# Swaps in a nanobody against a Pseudomonas DUF2195 family protein

Target, a DUF2195 family protein from Pseudomonas: MLRTRLLVCLCLLSPLACSAEDIRLDNELADCAAVRLAPLAVQGNLATVEGDVELSKPIGDCACFSALARYTSSVEVEGVEQVLQQGLVNLKTGGKKTLVLASDPALIQGETTILTLSCAPPL

Starting nanobody (VHH): QVQLQESGGGLVQAGGSLRLSCTASGRGIEVLAMGWFRQAPGKEREFVATVRFKRGTTDYADSVKGRFTISRDNAKNTVYLQMNSLKPEDTAVYYCAALIRLYDLGGIVLPYWGQGTQVTVSS

Predicted structure:
């Protein structure tokens, strides 16, 4: 069964329909770190999202060798997943984290973005 | 008490192969993840590879991708490192590492390290 969360923003006073980019979070660390995503933002040439992280326990309890997590941003184009960005986020503490989804916002325009959160290798 | 037993190190010519193994033993344990780190003389310990036991997810250092393969056997609490196309720069002491849940201590997760096994690759 496909789980898709679509946020639809209807702007009643504008001819431009508000469309929320559909971000599917695949959180492998969910037993340790709950993540709530804000809407997609554009900062300069970057597409970003702010994640609000709530830690219920250290991510070592979720089989991570360090407090670093890796995220991967990808899109599915013609049935093929294409990775747009990978990065690290420090989950020693919770709070707001900014994640870069793409180096060009056009790469995610009109596409469902898959954001995967998993353990990072230790540095 | 938890113990990690490493084996498989030794001397090999460049281009050769070695297979390392490491077994975790102890009462009331669950292995969450295992991996390999290495330390060459005069250098800092560096990450080589990890595997998470539940999902089988693997990670590799860039320097070993395509040459080394990590695998696990959940029933034996054992991790393996198949090292192919070995180079002199792979010479190091290889340490097994594990994240282990201890049910007799309320389910606390602790890191464990092996004693290390020497791998020497001659030119």
């Amino acid at each position: 069964m496909l789980r898709t969360r679509l946020l639809v923003c209807l702007c009643l006073l504008s001819p431009l329909a508000c469309s929320a980019e559909d971000i599917r979070l695949d959180n492998e660390l969910a037993d340790c770190a709950a993540v709530r995503l804000a809407p997609l933002a554009v900062q300069g040439n970057l597409a970003t999202v702010e994640g609000d992280v709530e830690l219920s326990k250290p991510i070592g309890d979720c089989a991570c060798f360090s407090a670093l997590a890796r995220y991967t941003s990808s899109v599915e184009v013609e049935g093929v997943e294409q990775v747009l960005q990978q990065g690290l986020v420090n989950l020693k503490t919770g709070g707001k984290k900014t994640l870069v989804l793409a180096s060009d916002p056009a790469l995610i325009q009109g596409e469902t973005t898959i954001l995967t959160l998993s353990c990072a290798p230790p540095l | 008490q938890v113990q990690l037993q490493e084996s498989g190190g030794g001397l090999v010519q460049a281009g050769g192969s070695l297979r390392l193994s490491c077994t975790a033993s102890g009462r009331g344990i669950e292995v969450l993840a295992m991996g390999w780190f290495r330390q060459a003389p005069g250098k800092e310990r560096e990450f080589v590879a990890t595997v998470r036991f539940k999902r089988g997810t693997t990670d590799y250092a860039d320097s070993v991708k395509g040459r080394f393969t990590i695998s696990r056997d959940n029933a034996k609490n054992t991790v393996y490192l198949q090292m192919n196309s070995l180079k002199p720069e792979d010479t190091a002491v290889y340490y097994c590492a594990a994240l282990i849940r201890l049910y007799d201590l309320g389910g606390i997760v602790l890191p464990y390290w092996g004693q290390g096994t020497q791998v020497t690759v001659s030119s």

The site centred on the target's loop residues Ala63, Cys64 and Phe65, along with helical Asp61, strand residues Arg70 and Cys119, and Pro121 and Pro122 near the C-terminus. Nanobody numbering is sequential along the chain. All structures and binding effects here were computed, not measured.

Every swap was made in the binder, and each candidate was compared with the template, the best design up to that point.

## 1. Candidate Ala33→Tyr

Ala33 in CDR1 rested against the target's Ala63 and Phe65. Here tyrosine sharply lowered predicted binding, and no reliable pose emerged. The ring was probably too large for the space beside that loop.

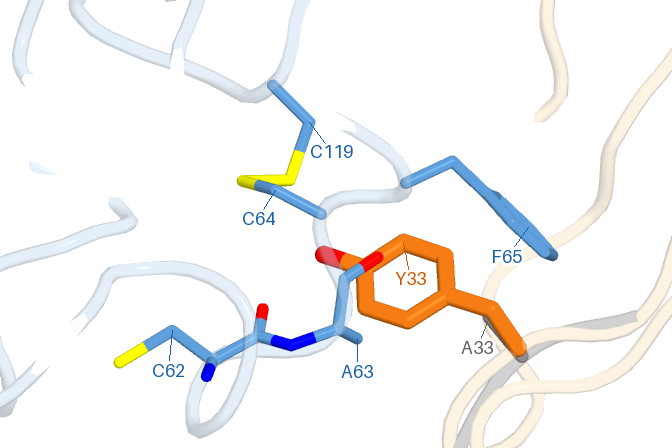
Ala33→Tyr laid onto the template's pose near target Ala63 and Phe65, with the old side chain gray, the new one orange and target residues blue. Throughout, dashed lines are the polar contacts of just the one model drawn; the text follows the consensus of the predictions, so the two can differ.

## 2. Candidate Gly35→Thr

Gly35 in CDR1 only grazed the target's Phe65. With threonine installed, the model gave an inferior binder. Thr35 packed against Phe65, but the binder's Thr50 lost its contact with that ring, suggesting that the added bulk disturbed an existing fit.

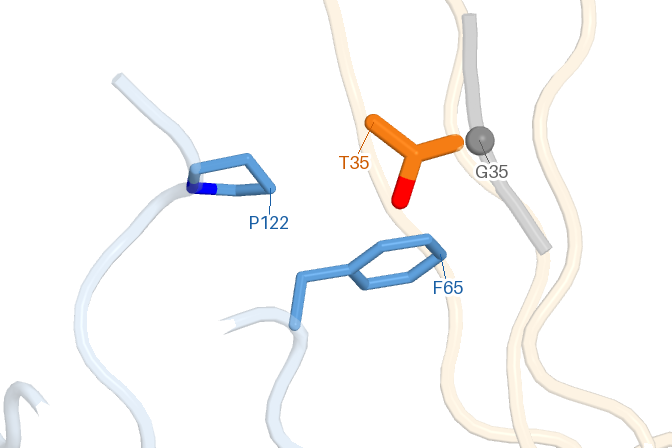
Gly35→Thr beside target Phe65 and Pro122.

## 3. Candidate Val109→Asn

Val109 in CDR3 leaned on the target's Asp61. When asparagine was applied, predicted binding weakened greatly, leaving no credible pose. Valine's nonpolar, branched side chain may have supplied packing or loop shape that a polar amide could not.

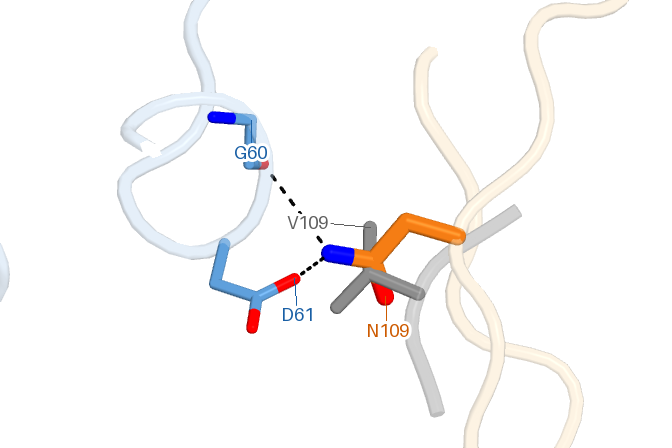
Val109→Asn beside target Gly60 and Asp61.

## 4. Candidate Asp59→Gly

Asp59 in CDR2 formed a salt bridge with the target's Arg70 and touched Pro121. Here glycine cut predicted binding steeply, and the complex could not be placed with confidence. Removing the side chain removed the partner for Arg70, a likely anchor.

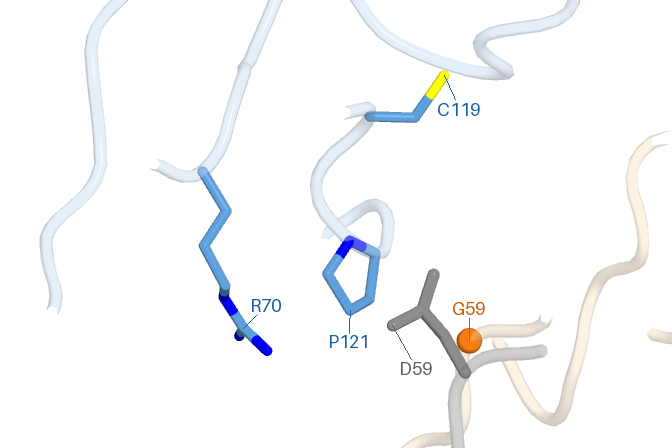
Asp59→Gly near target Arg70, Cys119 and Pro121.

## 5. Candidate Ala33→Thr

The template still had alanine against the target's Ala63 and Phe65. With threonine installed, the binder was predicted to be far inferior, again without a dependable pose. Even a modest enlargement did poorly, pointing to very little room at position 33.

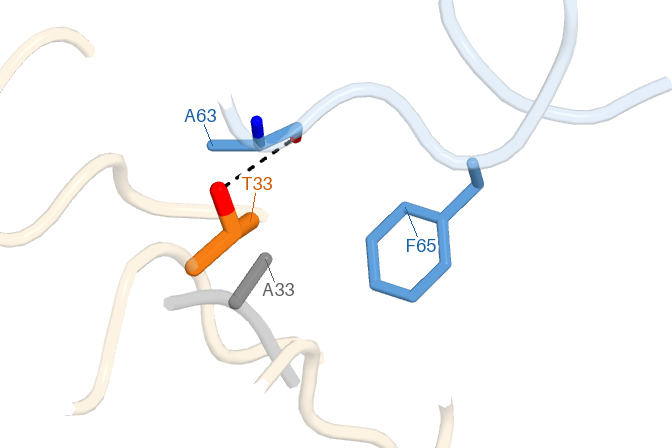
Ala33→Thr beside target Ala63 and Phe65.

## 6. Candidate Leu110→Lys

Leu110 in CDR3 made no lasting contact with the target. When lysine was applied, computed binding strengthened, and this candidate became the template. Lys110 also stayed clear of the target, so contacts did not explain the gain.

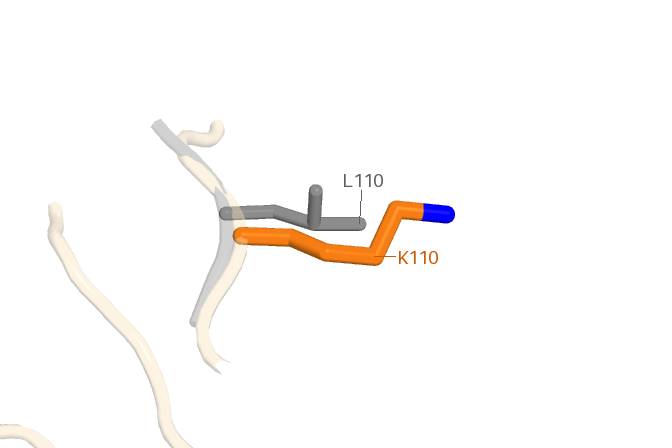
Leu110→Lys, with no target residue close enough to draw.

## 7. Candidate Gly28→Asn + Leu99→Lys + Pro111→Glu

In CDR3, Leu99 lay against the target's Ala63, Cys64 and Phe65. Neither Gly28 in CDR1 nor Pro111 in CDR3 had a stable contact. Here the swaps raised predicted binding, and all three were carried forward.

Lys99 still packed on Ala63 and Phe65, and hydrogen-bonded to the backbone of target Gly60 and Cys64. Glu111 brushed Phe65, while Asn28 stayed off the target. Elsewhere in the binder, Phe37 reached Phe65, Ala33 lost Ala63, and Arg52 lost Ala63 and Cys119. Lysine can pair a nonpolar stem with a hydrogen-bonding tip, but this candidate could not assign credit to one swap.

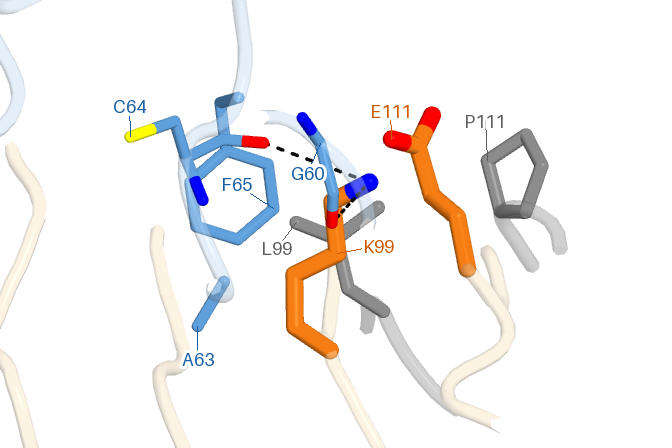
Leu99→Lys + Pro111→Glu near target Gly60, Ala63, Cys64 and Phe65.

## 8. Candidate Ala33→Trp + Asp59→Leu + Glu111→Val

Ala33 touched the target's Phe65, Glu111 skimmed it, and Asp59 paired with Arg70 beside Pro121. With these swaps installed, the prediction was a much poorer binder with no trustworthy pose. Crowding at 33 and losing the acid at 59 both echoed earlier setbacks, though their effects could not be separated.

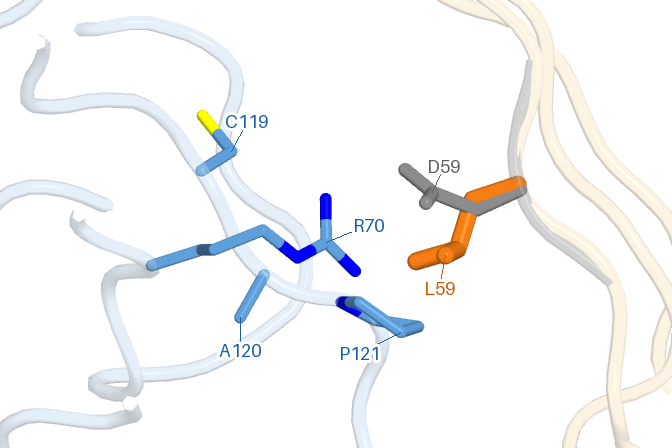
Asp59→Leu laid onto the template's pose near target Arg70, Cys119 and Pro121.

## 9. Candidate Leu32→Met

Leu32 in CDR1 sat against the target's Ala63. When methionine was applied, modelled binding persisted almost unchanged. Met32 made the same contact, as might be expected of a similarly sized hydrophobic residue. The template kept leucine.

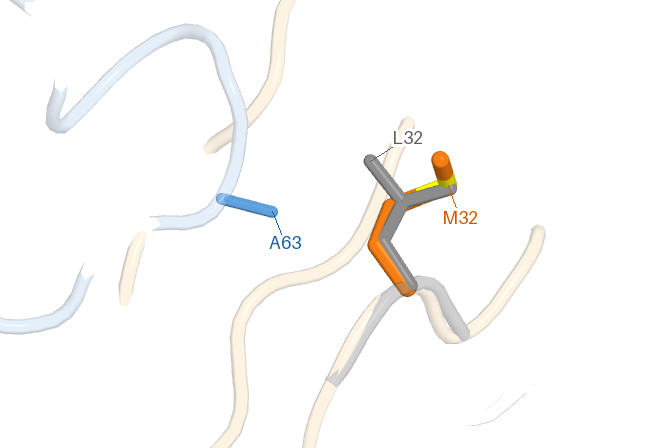
Leu32→Met beside target Ala63.

## 10. Candidate Asp59→Trp

Asp59 still engaged the target's Arg70 and Pro121. Here tryptophan lowered predicted binding. Its ring spread over Ser118, Cys119 and Pro121, but the salt bridge was gone. That packing may explain why it fared less badly than glycine had, without making up for the charge.

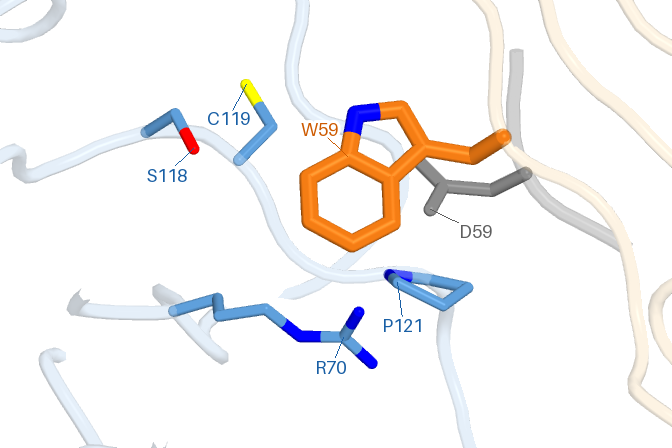
Asp59→Trp among target Arg70, Ser118, Cys119 and Pro121.

## 11. Candidate Glu111→Arg

Glu111 lay at the fringe of the target's Phe65. With arginine installed, the binder was computed to be inferior. Arg111 packed on Phe65, binder Ala33 regained Ala63, and Arg52 gained Cys119 and a salt bridge to target Glu28. Binder Phe47 lost Pro122. These mostly added contacts did not account for the decline; another positive charge near the binder's Lys99 and Lys110 may have been unfavorable.

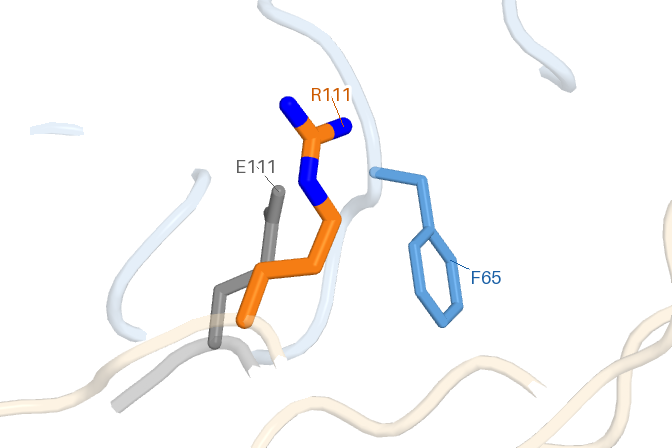
Glu111→Arg beside target Phe65.

## 12. Candidate Asp59→Glu

Aspartate linked CDR2 to the target's Arg70 and Pro121. When glutamate was applied, predicted binding stayed about level. Glu59 preserved both interactions, suggesting that negative charge mattered more than exact length. Aspartate remained in the template.

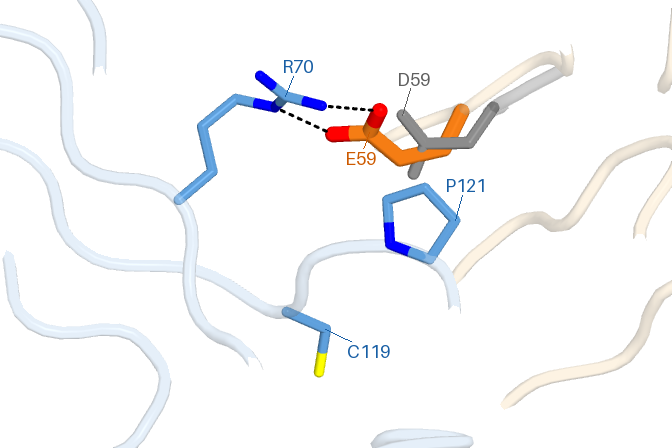
Asp59→Glu near target Arg70, Cys119 and Pro121.

## 13. Candidate Tyr103→Leu

Tyr103 in CDR3 had no persistent target contact. Here leucine kept computed binding roughly steady. It too lay off the interface, which probably made the change unimportant, and it was not adopted.

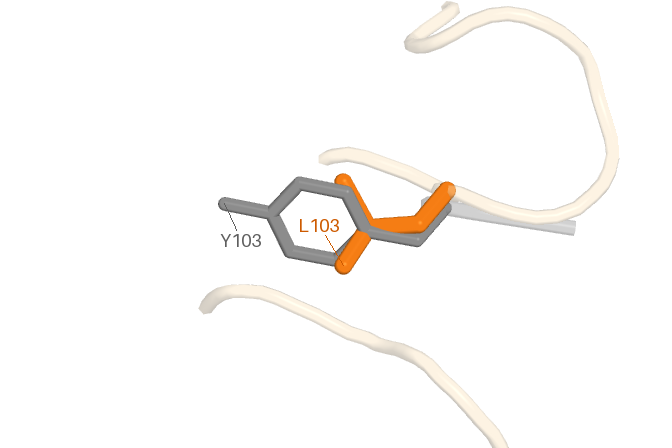
Tyr103→Leu, with no target residue near enough to show.

## 14. Candidate Met34→Leu

Met34 in CDR1 made only glancing contact with the target's Phe65. With leucine installed, the model gave a superior binder, which became the template. Leu34 had no steady target contact, but binder Arg52 recovered its packing on Ala63 and Cys119. This position usually faces the nanobody core, so the benefit may have come from repositioning nearby loops.

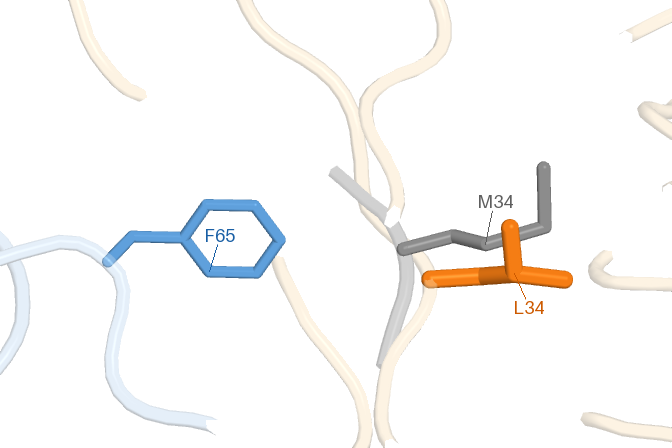
Met34→Leu near target Phe65.

## 15. Candidate Lys99→Leu

In this template, Lys99 packed against the target's Ala63 and Phe65, without its earlier backbone hydrogen bonds. When leucine was restored, predicted binding weakened.

Leu99 added contact with Cys64. Binder Arg101 hydrogen-bonded to the backbone of Asp61 and escaped the like charge of target Lys57, but binder Arg55 lost its salt bridge to Asp26. The reversal supported lysine's own contribution, perhaps through a pose that favored that distant bridge.

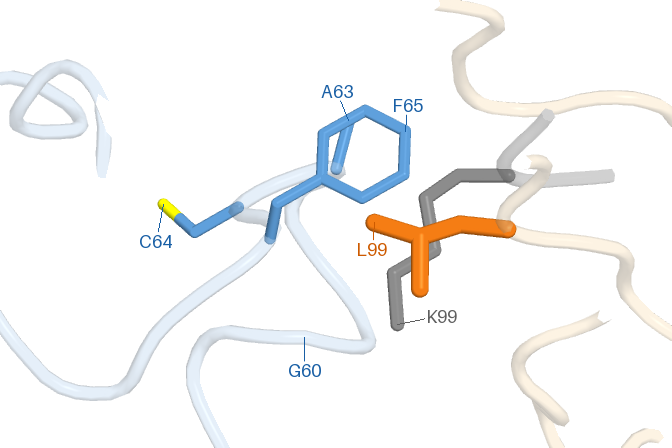
Lys99→Leu near target Gly60, Ala63, Cys64 and Phe65.

## 16. Candidate Thr50→Met + Arg52→His + Asp59→Ser

In CDR2, Thr50 touched the target's Phe65, Arg52 paired with Glu28 while lying on Ala63 and Cys119, and Asp59 held Arg70 and Pro121. Here the swaps greatly lowered predicted binding.

Met50 stayed on Phe65, though binder Ala33 lost it. His52 retained arginine's packing and hydrogen-bonded to the Ala63 backbone, while Ser59 scarcely reached Pro121. Losing the salt bridges to Glu28 and Arg70 was the likeliest cause, but no swap was isolated.

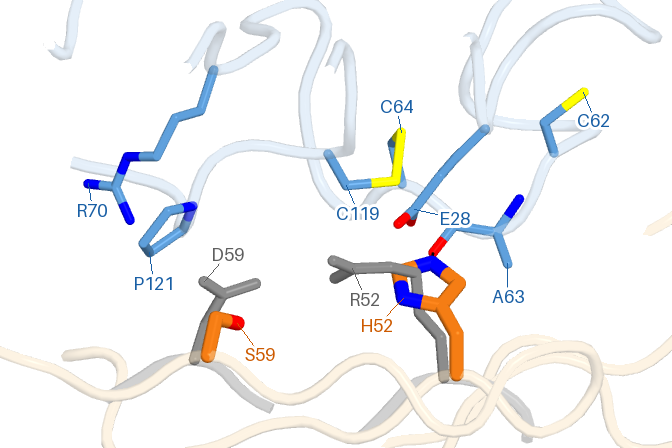
Arg52→His + Asp59→Ser near target Glu28, Ala63, Arg70, Cys119 and Pro121.

## The final design

Candidate 14 was the best overall, carrying Gly28→Asn + Met34→Leu + Leu99→Lys + Leu110→Lys + Pro111→Glu. It was predicted to bind far better than the starting nanobody, with moderate confidence in the modelled interface.

Final sequence: QVQLQESGGGLVQAGGSLRLSCTASGRNIEVLALGWFRQAPGKEREFVATVRFKRGTTDYADSVKGRFTISRDNAKNTVYLQMNSLKPEDTAVYYCAAKIRLYDLGGIVKEYWGQGTQVTVSS

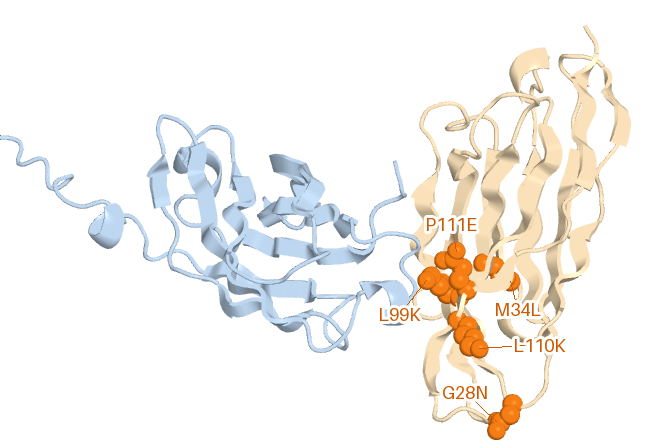
The final complex, with the target pale blue, the binder pale orange and side chains that differ from the start as orange spheres.

## What the predictions favor

The target's Ala63 and Phe65 called for close packing with little added bulk. The binder's Ala33 and Lys99 met both, Leu32 and Arg52 met Ala63, and Phe37, Thr50, Ala97 and Glu111 surrounded Phe65. Framework Phe37 and Phe47 covered the C-terminal prolines.

Around this patch, the predictions favored complementary charges: aspartate or glutamate at binder position 59 for Arg70, and probably Arg52 and Arg55 for the target's Glu28 and Asp26. They preferred lysine to leucine at 99, and accepted leucine or methionine at 32. Leu34 and Lys110 helped without steady target contact.

The changes to avoid were larger residues at 33, threonine at 35, loss of the acid at 59, asparagine in place of Val109 against Asp61, and arginine at 111. Extra packing alone did not ensure stronger predicted binding, especially when it cost a salt bridge.